Mutations in a minibinder against a DUF2513 domain-containing protein

The starting design is a 72-residue minibinder that lays two helices against its target, a DUF2513 domain-containing protein. All structures and binding effects described here come from computation, not measurement.

Target sequence: MTLDLDCVRDTLLTLEKWLVLDDDLEFHHLNLDNICRSSEMLKHSKSSIAYTLVLLNEAGFIKCSISYAGPTIYCLLVNRLTYEGHQFLDSIRPQSTWDKIHTICEKTGLKSLATVMEISDMLLPDTLKAAINP

Starting binder sequence: SKEREEELENQLVKGVNLFKEMRQVRSAMKKARKRKKKGDKKAEKEIALYLGEFAILRDEYLEARAIILSLQ

The predicted pose of the binder on its target:
């Protein structure tokens, strides 16, 4: 199953919008159905969204609780974006940056999160990266 | 300009391919280090060759990054 890069960016933007820590210091979780019902996510299949969440969790970009019943995903609960998840989202947020990532991924045939991260990193000035946090 | 954008894309493609090659060399080097620990006498020479290859790839990658920065 190939990773859908537009689903990755759309998922992260949707999670940033709806995941909150409230005034009682409680994290609001999102389940798979909550994410699939978001207007921004309607163009993506449930399986594409679930696969994206599994990979984002493995990459350490989100905190997600995943429960299985045999080979089946029984429950997906997304708690929050991680520090690394926020940094990754910011690096791919600008549309001009995202258009370049798409072009390069199509030209190379490489469509992994590692490739996306590398392209976004190559587009950032080294001075700006150093100024943010070593 | 269209020429500047095309050159930027060419350098990004080059950088992505160099990044992939460096990961492949690093993976091969990891395997060679395991074989060295198991007593494979050829592995030490292979590690030295991989270090040289990695250094060449890294220099080309850094050159591509410098060009990318200059085009933005």
């Amino acid at each position: 199953m190939t990773l859908d890069l537009d689903c990755v960016r759309d998922t992260l933007l949707t999670l940033e919008k709806w995941l909150v820590l409230d005034d009682d210091l409680e994290f609001h979780h999102l389940n798979l159905d909550n994410i699939c019902r978001s207007s921004e996510m309607l163009k993506h299949s449930k399986s594409s969204i679930a696969y994206t969440l599994v990979l984002l969790n493995e990459a350490g970009f989100i905190k997600c609780s995943i429960s299985y019943a045999g080979p089946t995903i029984y429950c997906l609960l997304v708690n929050r974006l991680t520090y690394e998840g926020h940094q990754f989202l910011d690096s791919i947020r600008p549309q001009s940056t995202w258009d370049k990532i798409h072009t390069i991924c199509e030209k190379t045939g490489l469509k992994s999160l590692a490739t996306v991260m590398e392209i976004s990193d190559m587009l950032l000035p080294d001075t700006l990266k150093a100024a943010i946090n070593p | 300009s269209k020429e500047r954008e095309e050159e930027l894309e060419n350098q990004l493609v080059k950088g992505v391919n160099l990044f992939k090659e460096m990961r492949q060399v690093r993976s091969a080097m990891k395997k060679a280090r395991k074989r060295k620990k198991k007593g494979d006498k050829k592995a030490e020479k292979e590690i030295a060759l991989y270090l040289g290859e990695f250094a060449i790839l890294r220099d080309e990658y850094l050159e591509a990054r410098a060009i990318i920065l200059s085009l933005q």

Residues numbered 100 and above are the target's, and all others named here are the binder's. On binder helix 1, L12, V13 and V16 cover a largely nonpolar surface that includes I104, T108, I119, M122 and L123, while E9 forms a salt bridge with K107. On helix 2, Y61 hydrogen-bonds to E118, R65 pairs with D121, and L69 rests on P125. Each round mutates the reference, the best design so far, and is judged against it.

Is L8I with L12Y harmful or helpful to the complex with the target? Harmful, by prediction. In the reference, L8 lies against K100 and L12 sits among I104, M122 and L123. The variant cannot be placed reliably on the target. A larger, more polar tyrosine may fit that greasy site poorly, but neither mutation is tested alone.

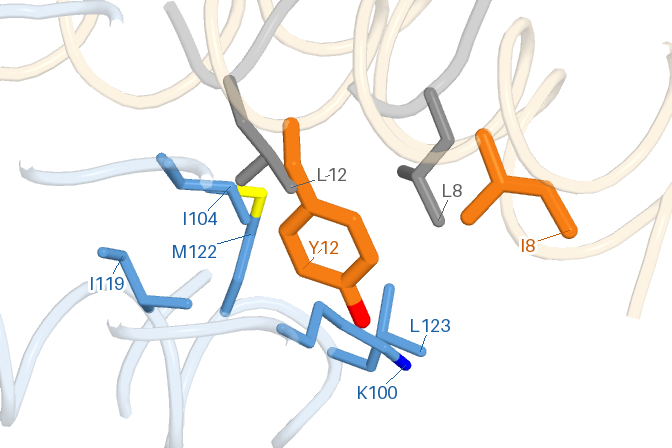
L8I and L12Y, with old side chains in gray, new ones in orange, and target residues K100, I104, I119, M122 and L123 in blue. Each close-up shows one of several predicted models, with close polar atoms joined by dashes; some don't hold up in repeat predictions, and the text doesn't count them.

In which direction does V16D shift affinity for the target? Downward; predicted affinity drops sharply. V16 touches I104, T108, T115 and I119, whereas the aspartate variant has no dependable binding position. The likely cost is burying a negative charge on a mostly nonpolar surface.

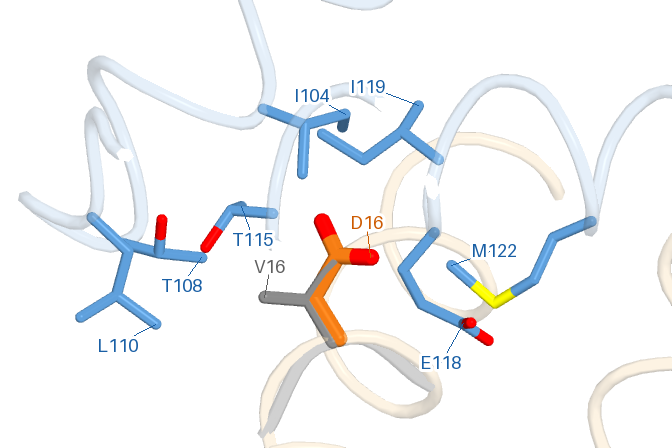
V16D, overlaid on the earlier design's pose, near target residues I104, T108, T115 and I119.

If we swap in V13F, does the binder hold onto the target any differently? Yes, it is predicted to lose hold. Phenylalanine keeps valine's contacts with K107 and T108 but loses I104, and nearby V16 parts from T115. The ring may be too bulky to let the helix settle closely.

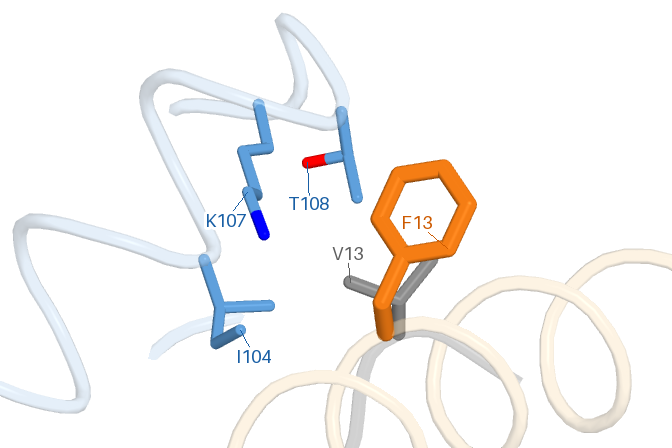
V13F beside target residues I104, K107 and T108.

Does E9Q harm or help the complex? Neither; it is computed to be roughly neutral, so the starting design remains the reference. Glutamine still leans on I104 and replaces the salt bridge to K107 with a hydrogen bond, apparently an adequate substitute.

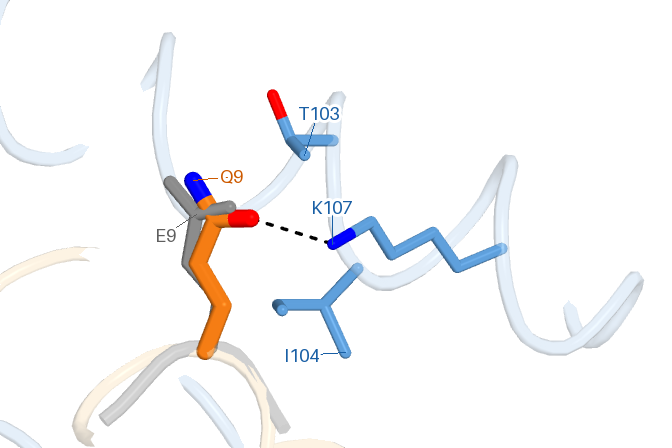
E9Q with target residues T103, I104 and K107.

Which way does E9D move affinity? Upward; predicted affinity rises greatly, and this variant becomes the reference. Aspartate keeps the K107 salt bridge and the I104 contact while adding a salt bridge to K100. That lysine also pairs with binder E5 and meets L12. The shorter side chain seems to put its negative charge where both target lysines can use it.

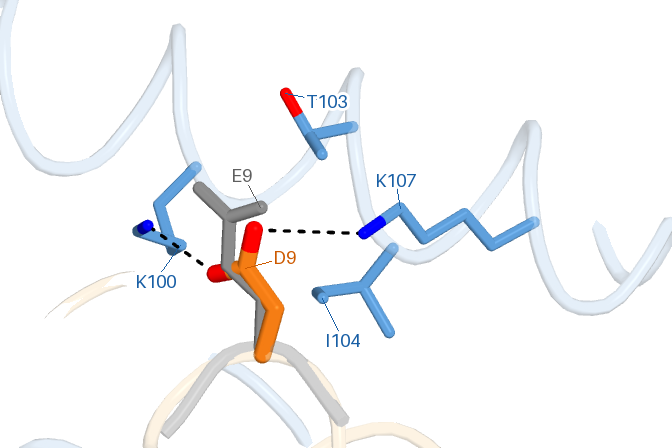
E9D among target residues K100, T103, I104 and K107.

With V13I and F19L swapped in, does the binder hold on any differently? Not really; the modelled hold is much as before, and neither is kept. I13 meets I104, K107 and T108 just as valine does. L19 stays on E118 but loses the contact that F19 makes with A131 in this reference. Both swaps preserve nonpolar character, which may explain the tolerance.

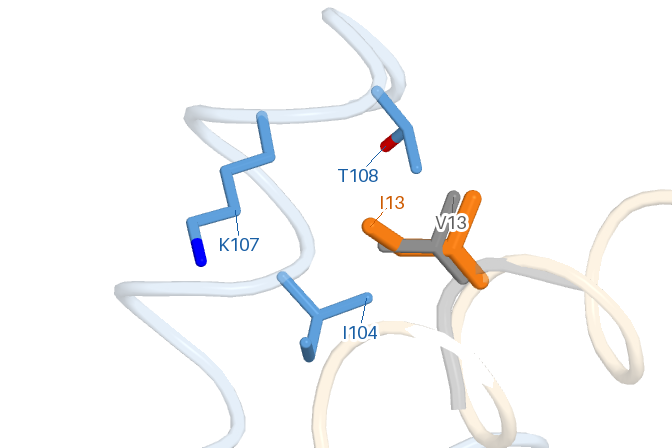
V13I against target residues I104, K107 and T108.

Is F19L alone harmful or helpful? Neither; the prediction is about level, and the reference stands. Leucine again keeps E118 and gives up A131. Binder Y61 lets go of E118 while R23 forms a salt bridge with it, so gains and losses may cancel.

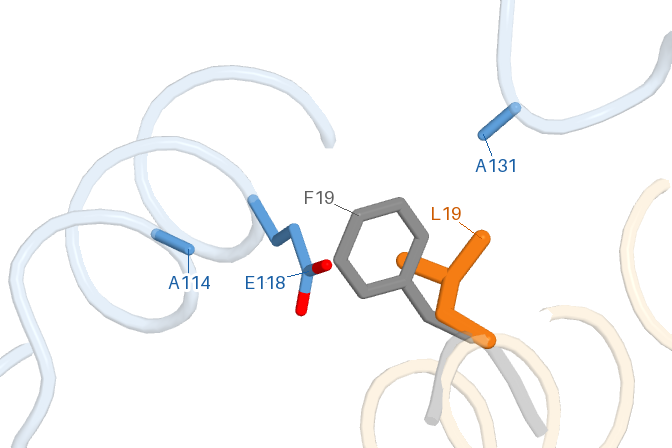
F19L near target residues A114, E118 and A131.

In which direction does M22R shift affinity? Downward, and steeply, in the prediction. M22 only grazes A131, and arginine finds no lasting partner, so the local contacts explain little. Binder R26 and M29 lose their contacts with the target's tail at N133 and P134, suggesting that the new charge may disturb that region.

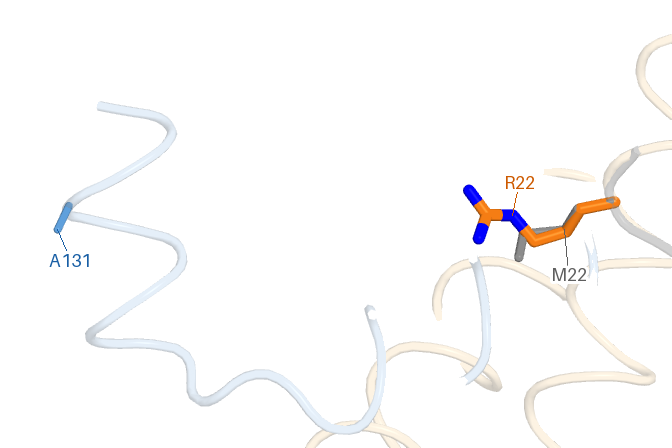
M22R with target residue A131.

If we swap in L12K and R65V, does the hold change? Yes, the binder is predicted to lose much of it. In the reference, L12 nestles among K100, I104, M122 and L123, and R65 pairs with D121. No trustworthy arrangement emerges for the variant. Lysine in a nonpolar site beside another lysine is a plausible cause, though this round cannot separate the mutations.

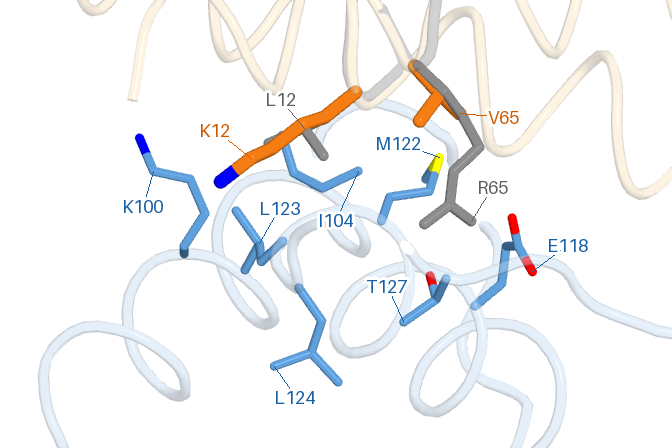
L12K and R65V, overlaid on the earlier design's pose, with target residues K100, I104, M122, L123 and T127.

Is N17Y with L69Q harmful or helpful to the complex? Helpful, by prediction, and both enter the reference. N17 only brushes T108 and L110, whereas tyrosine lies against both and hydrogen-bonds to the T108 backbone. Q69 keeps leucine's contact with P125 and adds hydrogen bonds to the backbone of M122, L124 and D126. An amide suits exposed backbone because it both donates and accepts hydrogen bonds. Either mutation could supply the gain.

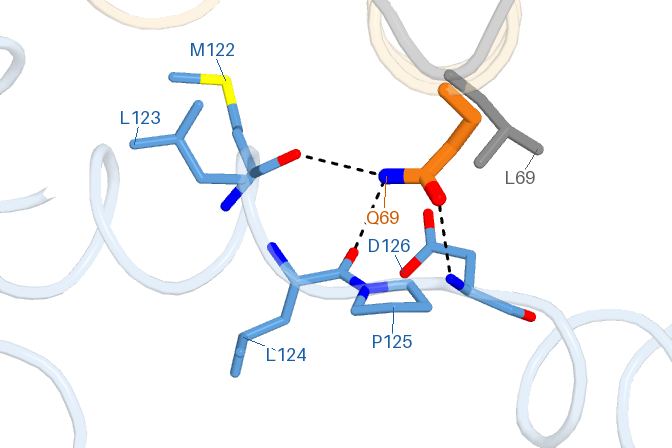
L69Q alongside target residues M122 through D126.

Which way do F19L and Q69L together move affinity? Downward; predicted affinity drops. L19 still touches E118, but L69 retains only P125, since its side chain cannot form hydrogen bonds. Because F19L alone is neutral in an earlier reference, losing glutamine's backbone bonds is the likelier cause.

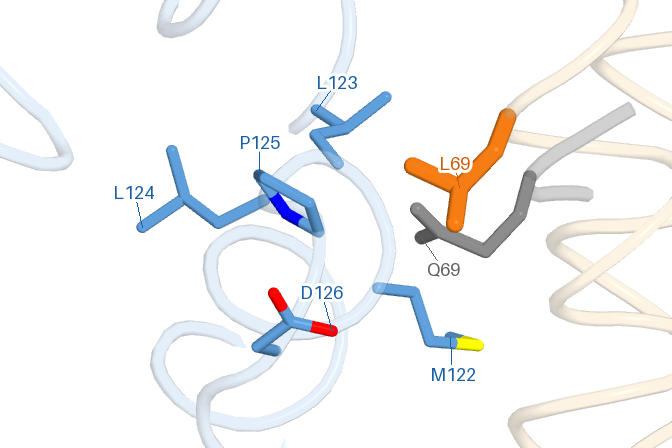
Q69L alongside target residues M122 through D126.

Does the binder hold on differently with R65V alone? Not really; computed binding is about the same, and the mutation is not kept. Valine gives up the salt bridges to D121 and D126 and touches K129, removing a positive charge from beside that lysine. Lost attraction and relieved repulsion may balance. This also points to L12K as the main problem in the earlier pair.

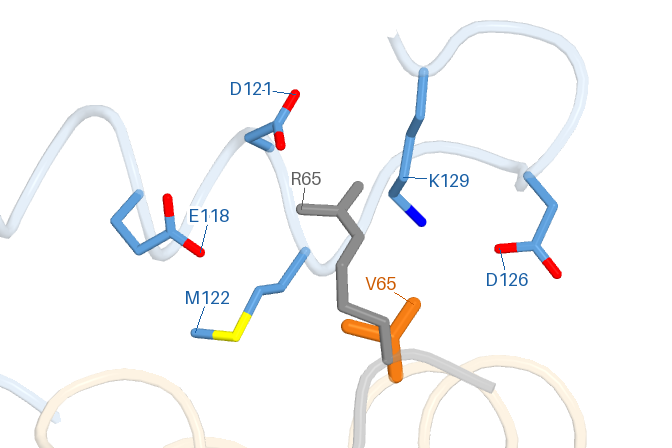
R65V near target residues D121, M122, D126 and K129.

Does D9Y harm or help the complex? It harms the modelled complex. Tyrosine lies against K100, T103 and I104 but cannot replace aspartate's salt bridges to K100 and K107, and binder E5 loses its pairing with K100 too. Charge appears to matter more here than added surface.

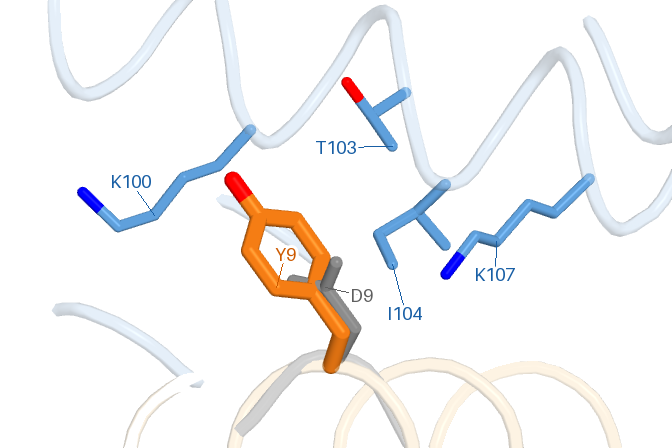
D9Y among target residues K100, T103, I104 and K107.

In which direction does V16L with M29L shift affinity? Upward; predicted affinity rises, and both mutations join the reference. L16 keeps T115 and I119, leaves T108 and reaches L110 and E118, although Y17 loses its backbone hydrogen bond. L29 just skims P134, where M29 has no steady contact. Fuller nonpolar packing at position 16 is a reasonable explanation, but neither mutation is isolated.

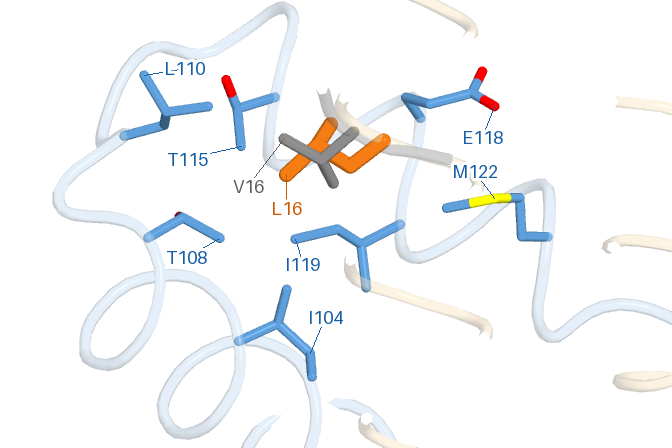
V16L with target residues T108, L110, T115, E118 and I119.

If we swap in R23Y and Q72G, does the binder hold on any differently? Yes, its predicted hold weakens. R23 lightly touches A114, and Q72 rests on L123 and hydrogen-bonds to its backbone. Neither replacement keeps a stable contact, and binder R58 and L62 also part from I132. Losing the terminal glutamine may loosen helix 2, though R23Y could contribute.

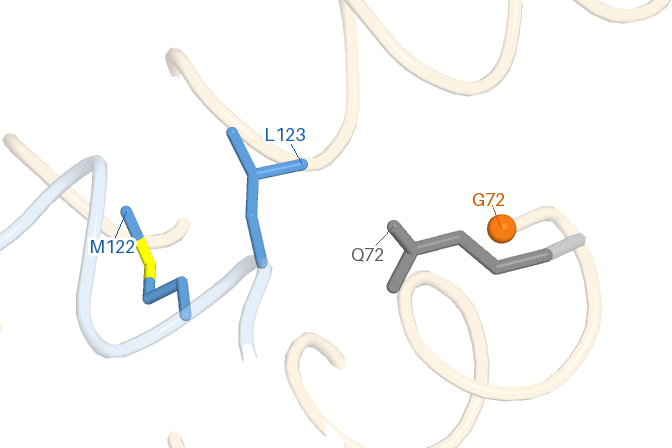
Q72G beside target residues M122 and L123.

Is D9Q with Y17N harmful or helpful? Very harmful, by prediction. Q9 touches T103 and I104 and hydrogen-bonds to K107, but aspartate's salt bridges disappear, as do the contacts of E5 and L12 with K100. N17 loses tyrosine's contact with T108. Since glutamine matches glutamate earlier and aspartate far outperforms it, position 9 probably accounts for much of the loss.

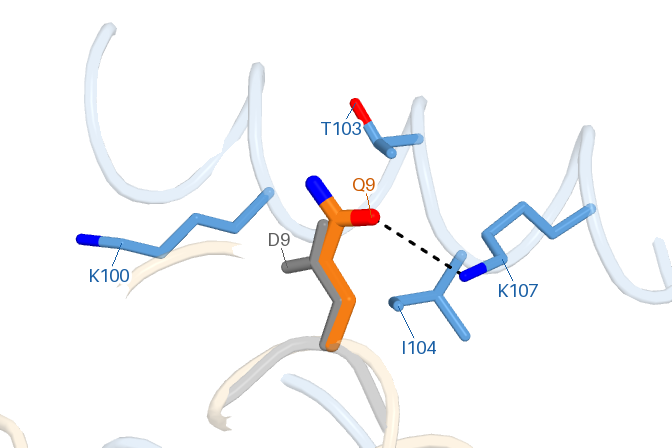
D9Q among target residues K100, T103, I104 and K107.

Which way does F19P move affinity? Downward; affinity is expected to drop. Proline loses phenylalanine's contact with E118, and binder L16 and K20 come away from L110. Leucine is tolerated here, so the cause may be proline's tendency to distort a helix more than the missing aromatic ring.

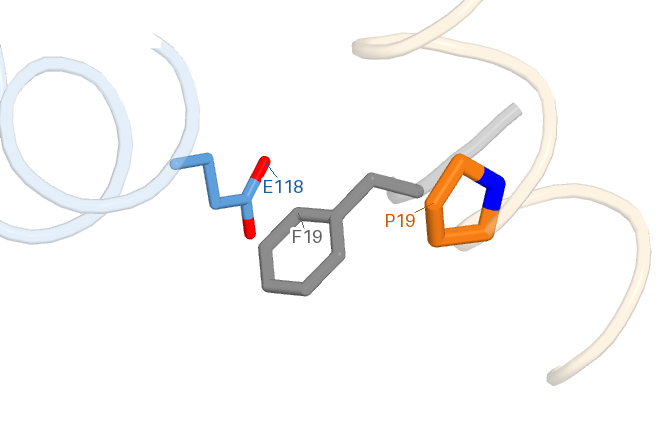
F19P with target residue E118.

The best design overall carries E9D, V16L, N17Y, M29L and L69Q. It is predicted to bind far better than the starting design, and its interface is modelled with confidence.

Final binder sequence: SKEREEELDNQLVKGLYLFKEMRQVRSALKKARKRKKKGDKKAEKEIALYLGEFAILRDEYLEARAIIQSLQ

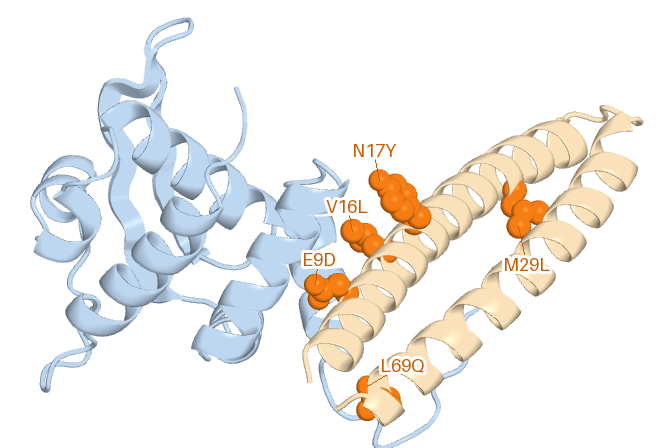
The whole final complex, with the target in pale blue, the binder in pale orange, and side chains that differ from the start as orange spheres.

Against this target, the predictions favor a nonpolar stripe on binder helix 1: leucine at 12 against I104, M122 and L123, valine or isoleucine at 13, and leucine at 16 against L110 and I119. Beside it, they favor aspartate at 9 to pair with K100 and K107, the clearest gain from a single mutation. They also favor tyrosine at 17, and glutamines at 69 and 72 that bond to the target backbone from M122 to D126, although support for these, as for L16, comes from paired mutations. Position 19 accepts phenylalanine or leucine, and position 65 arginine or valine. The predictions argue against lysine or tyrosine at 12 (each tried only in a pair), aspartate at 16, aromatic rings at 9 or 13, proline at 19 and arginine at 22.